# Side-chain recognition between a nanobody and a UPF0235 protein

The starting design was a nanobody modelled against the UPF0235 protein DD637_06395 from the PVC group, possibly a single domain of that protein.

Target sequence: MADWLAETPEGVVVAVKARPRSSRAGLDGFFDGAVKVRVRCAPVDGKANKELVETLADAFGLPKSAVVFVSGETSKTKRLLLRGVSAARVRSVVGC

Starting nanobody: QVQLVESGGGLVQAGGSLRLSCAASGSIVKFDAMGWYRQAPGKERELVAAITRRGFANYADSVKGRFTISRDNAKNTVYLQMNSLKPEDTAVYYCNFFNVDDDSDGLYVSMYWGKGTPVTVSS

Numbering runs sequentially along each chain, without an antibody scheme. Nothing was measured experimentally: all structures and binding effects are computational predictions.

The nanobody's CDR1 and CDR2 lay along the target's V67–E73 stretch. CDR3 covered strand residues including L5, T8, V13 and L81, and its D102 formed a salt bridge with the target's R79. Each round was compared with the reference, the best design up to that point. Every replacement was in the nanobody.

## Round 1

The replacements were T to K at position 52 in CDR2 and F to Y at position 98 in CDR3. T52 had touched the target's F69 and hydrogen-bonded to E73, while F98 rested against V70 and L81.

The result was a large predicted loss, with no reliable binding pose. Lysine may have been too long despite complementing E73 in charge, or tyrosine's hydroxyl may have been unwelcome among hydrophobic neighbours.

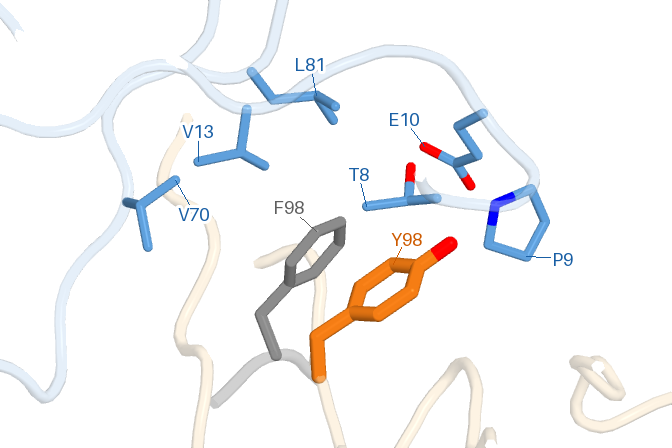
F to Y at position 98 near target V13, V70 and L81, with the old side chain gray, the new one orange and target residues blue. Dashes in these pictures mark polar contacts in a single prediction; the description keeps to bonds found in a majority of the models.

## Round 2

This round paired F to Y at position 56 in CDR2 with L to F at position 107 in CDR3. F56 had met the target's N49, F69 and E73, and L107 its L5, A6, V13 and R79.

The pair was predicted to be neutral. Y56 kept the same partners, while F107 gained D3 and W4 but left R79. Framework L47 lost the target's R83. The gains and losses may have cancelled.

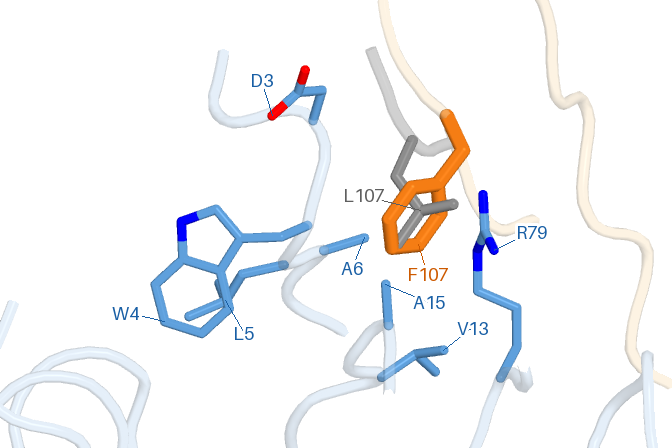
L to F at position 107, with target D3, W4, L5, A6, V13 and R79.

## Round 3

The single replacement was L to G at position 107, where leucine had covered the target's L5, A6, V13 and R79.

Predicted binding was far weaker, and the complex could not be modelled with confidence. Glycine has no side chain to bury, so this largely nonpolar patch probably needed hydrophobic bulk.

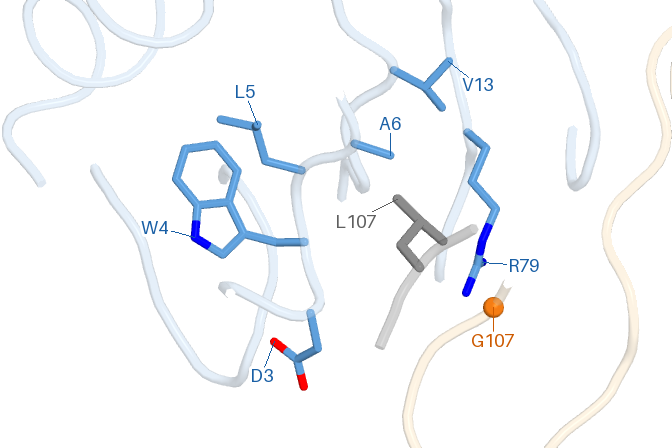
L to G at position 107, laid onto the earlier pose beside target L5, A6 and V13.

## Round 4

CDR2 received A to D at position 50 and T to Q at position 52. A50 had grazed the target's V68, and T52 had engaged F69 and E73.

The variant was a much poorer predicted binder, with an uncertain placement. Burying a carboxylate beside V68 could have been costly, as could losing threonine's compact hydrogen bond to E73.

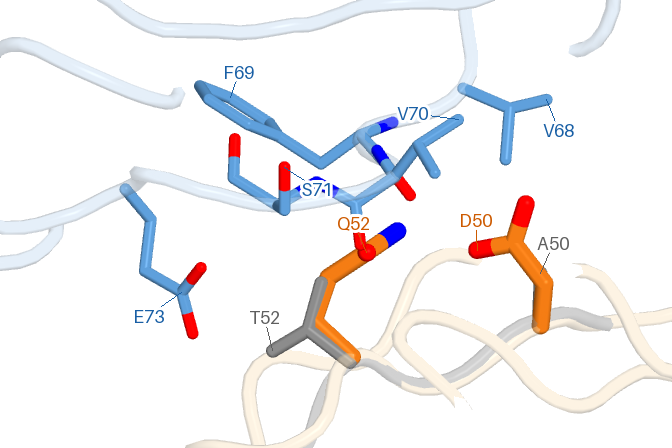
A to D at position 50 and T to Q at position 52, laid onto the earlier pose near target V68, F69 and E73.

## Round 5

N to H at position 58 in CDR2 accompanied V to L at position 100 in CDR3. N58 had hydrogen-bonded to the backbone of target V67, and V100 had contacted V70 and R79.

Together they were predicted to be deleterious, and no dependable pose emerged. Histidine's ring may have been poorly placed for the backbone bond, or leucine, which branches farther out than valine, may have fitted badly.

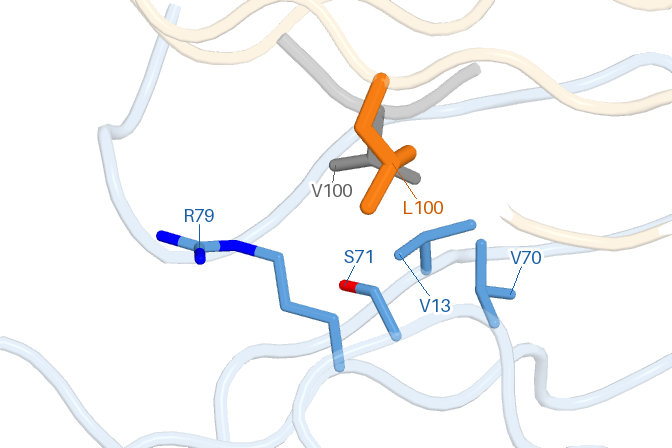
V to L at position 100, with target V13, V70, S71 and R79.

## Round 6

The replacements were T to G at position 52, which had contacted the target's F69 and E73, and N to K at position 58, which had bonded to the V67 backbone.

A large predicted loss followed, leaving the binding mode unresolved. Glycine removed the threonine hydroxyl, and lysine lacked asparagine's amide, so CDR2 may have lost its polar anchoring.

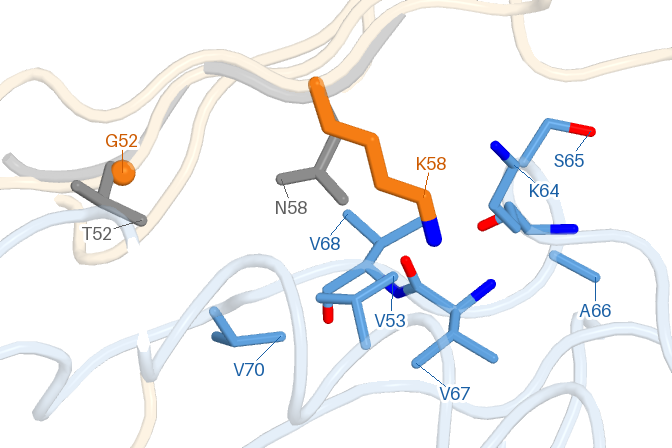
T to G at position 52 and N to K at position 58, laid onto the earlier pose near target V67, V68 and V70.

## Round 7

F to Y at position 56 was tested alone, at the ring that met the target's N49, F69 and E73.

Predicted binding was essentially unchanged. Tyrosine kept those partners, although L107 lost contact with target V13. The added hydroxyl seemed to be tolerated in these partly polar surroundings without contributing much.

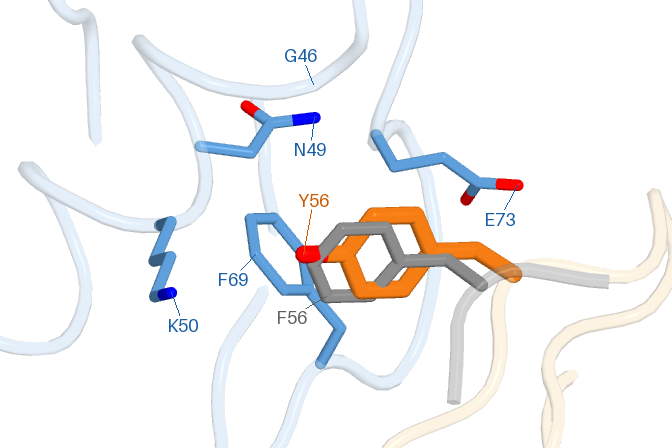
F to Y at position 56, with target N49, F69 and E73.

## Round 8

CDR3 received D to G at position 105 and L to F at position 107. D105 had no consistent target partner, whereas L107 lay against L5, A6, V13 and R79.

The pair was predicted to be beneficial, and both replacements entered the reference. F107 kept leucine's partners and added W4, while G105 brushed D3. Elsewhere, L47 moved from target R83 to S65, N58 lost its backbone bond, and V100 lost R79.

The larger ring may have covered the patch better, while glycine may have loosened the loop or relieved repulsion from D3. Neither was tested alone, and F107 had brought no predicted gain alongside Y56.

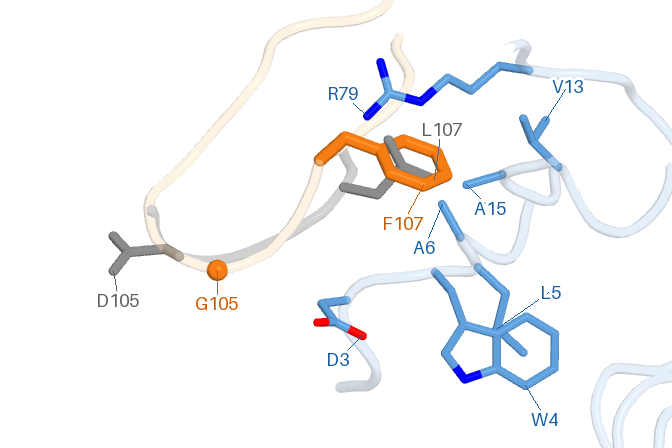
D to G at position 105 and L to F at position 107, with target D3, W4, L5, A6, V13 and R79.

## Round 9

N to D at position 58 was combined with V to P at position 109 in CDR3. N58 now only skimmed the target's V53 and V67–F69, while V109 sat against T8 and V13.

Predicted binding became much weaker, without a trustworthy pose. Aspartate's side chain cannot donate a hydrogen bond to a backbone carbonyl, and proline may have distorted CDR3.

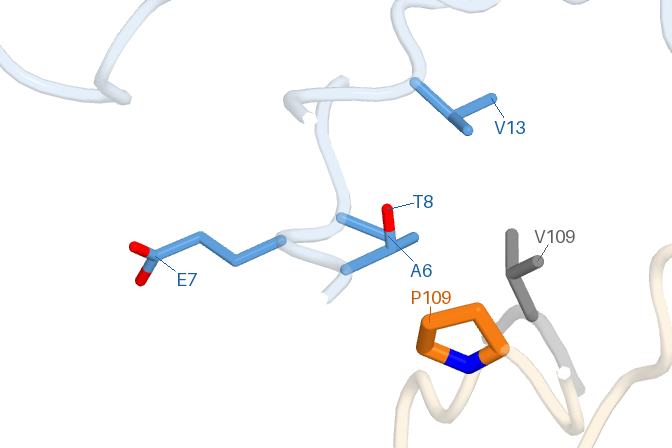
V to P at position 109, laid onto the earlier pose near target T8 and V13.

## Round 10

V to S at position 109 changed only the side chain facing the target's T8 and V13.

This was predicted to be strongly deleterious, and the nanobody could not be placed reliably. Serine is smaller and polar, suggesting that valine's branched, nonpolar surface mattered here.

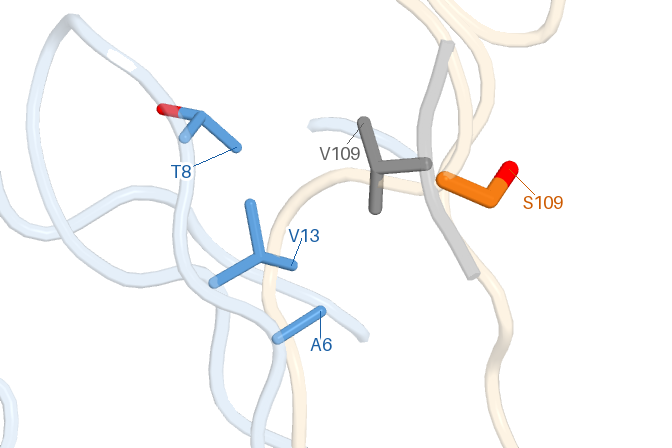
V to S at position 109, laid onto the earlier pose beside target A6, T8 and V13.

## Round 11

The replacements were F to V at position 98 and V to E at position 100. Both original residues touched the target's V70, and F98 also reached L81.

The outcome was a large predicted loss with no well-defined pose. A smaller side chain and a new charge probably spoiled the hydrophobic cover over V70, despite the nearby positive R79. Their separate effects remained unknown.

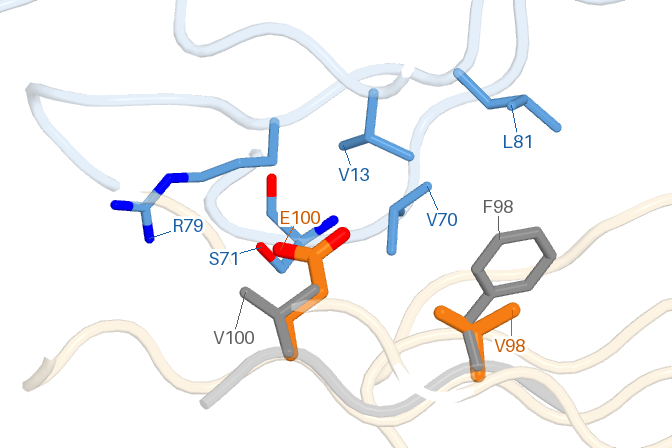
F to V at position 98 and V to E at position 100, laid onto the earlier pose near target V70, R79 and L81.

## Round 12

V to I at position 100 lengthened a side chain in contact with the target's V70.

The replacement was predicted to be neutral and was not retained. I100 also reached R79, F56 gained target K50, and N58 recovered its bond to V67. Isoleucine shares valine's branching next to the backbone, which may explain its tolerance, but the added contacts brought no evident benefit.

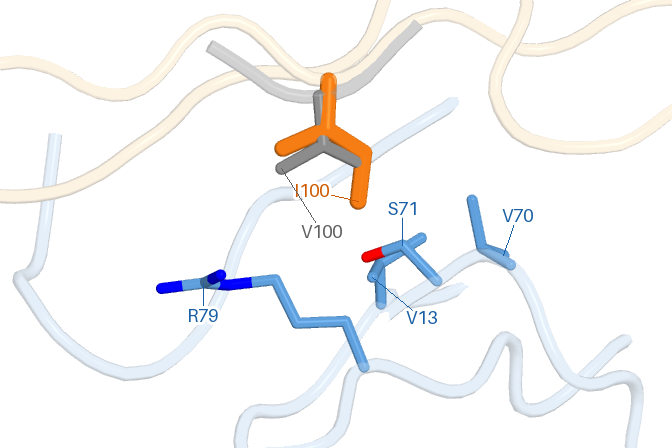
V to I at position 100, with target V13, V70, S71 and R79.

## Round 13

CDR3 received G to L at position 106, where glycine had lightly contacted the target's D3.

The variant was a poorer predicted binder. L106 found no lasting partner, although V100 regained target R79. The contacts did not explain the loss; the loop may have depended on glycine's backbone freedom.

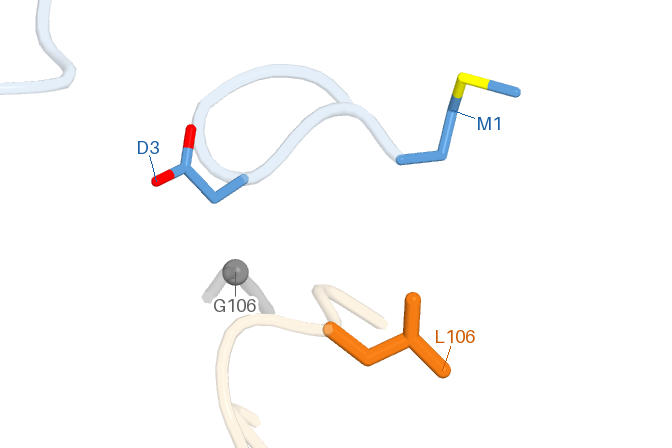
G to L at position 106, with target M1 and D3.

## Round 14

N to Q at position 58 extended an amide that had only glancing contact with the target's V53 and V67–F69.

This gave a large predicted gain, and the variant became the reference. Q58 hydrogen-bonded to the backbone of both V67 and F69. The extra methylene probably brought the amide within reach of the strand edge. Unlike the histidine, lysine and aspartate tried earlier in pairs, glutamine offered a neutral donor and acceptor on a flexible arm.

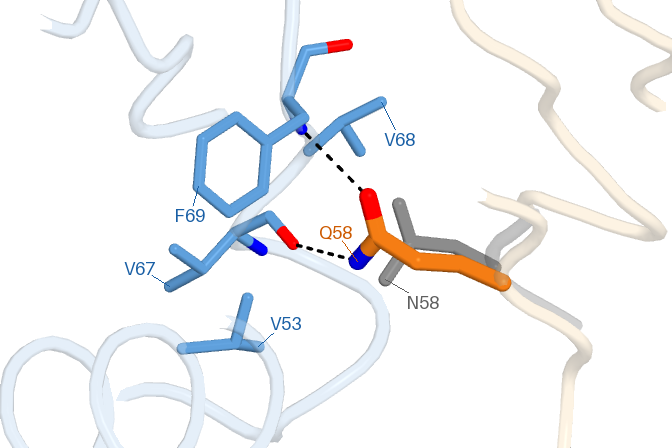
N to Q at position 58, with target V53, V67, V68 and F69.

## Round 15

A to N at position 33 in CDR1 came with A to K at position 57 in CDR2. A33 had nestled against target V70, sharing a backbone-to-backbone hydrogen bond, while A57 had no regular partner.

Predicted binding was far weaker and the pose uncertain. Asparagine may have crowded the close backbone approach, though a contribution from lysine could not be excluded.

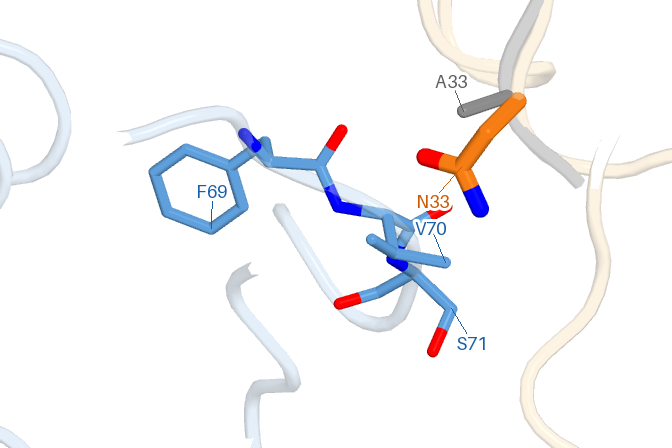
A to N at position 33, laid onto the earlier pose beside target F69, V70 and S71.

## Round 16

The replacements were R to H at position 54 in CDR2 and F to W at position 98. R54 had contacted the target's E73 and T74, with a backbone hydrogen bond to E73, and F98 had covered V70 and L81.

The pair was predicted to be strongly deleterious, and the pose shifted. H54 merely brushed F69 and E73. W98 lost L81, instead touching T8, V13 and V70 and hydrogen-bonding to E10. The bulky indole may have displaced the nanobody, or histidine may have loosened its hold near E73.

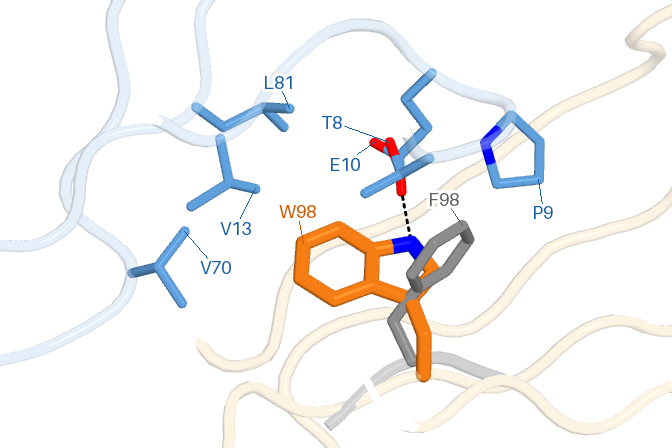
F to W at position 98, with the old binder laid onto the new pose near target T8, E10, V13, V70 and L81.

## The final design

The best design came from round 14, carrying N to Q at position 58, D to G at position 105 and L to F at position 107. It was a far better predicted binder than the start, with a confidently modelled interface.

Final nanobody: QVQLVESGGGLVQAGGSLRLSCAASGSIVKFDAMGWYRQAPGKERELVAAITRRGFAQYADSVKGRFTISRDNAKNTVYLQMNSLKPEDTAVYYCNFFNVDDDSGGFYVSMYWGKGTPVTVSS

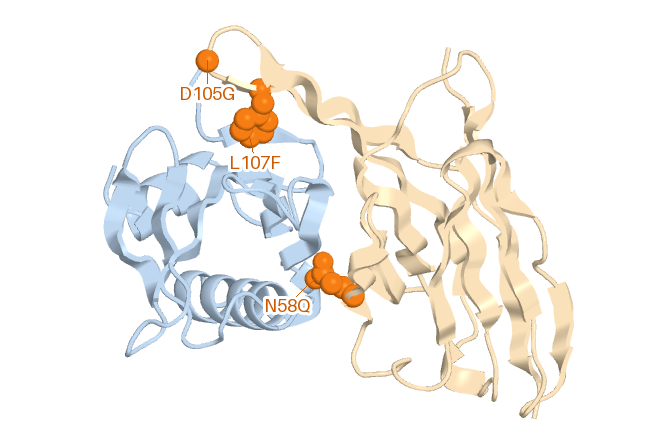
The final complex, with the target pale blue, the nanobody pale orange and side chains differing from the start as orange spheres.

## What the target wants from a binder

The predictions favored hydrogen bonding along the target's V67–V70 strand edge, through glutamine at nanobody position 58 and the backbone of a small alanine at 33. They also favored hydrophobic cover: leucine or phenylalanine at 107 over the target's L5, A6 and V13, valine at 109 against T8 and V13, and valine or isoleucine at 100 against V70. Either phenylalanine or tyrosine served at 56. Glycine suited 106 and, together with F107, 105.

The nanobody's T52 and R54 beside target E73, and F98 over V70 and L81, appeared worth keeping, although they were only replaced in pairs. Salt bridges from its D102 to target R79 and its R45 to E10 were present but untested.

The clearest changes to avoid were stripping the side chain from 107, placing a small polar residue at 109 and adding bulk at 106. Paired replacements also cautioned against new charges near the target's V68 and V70.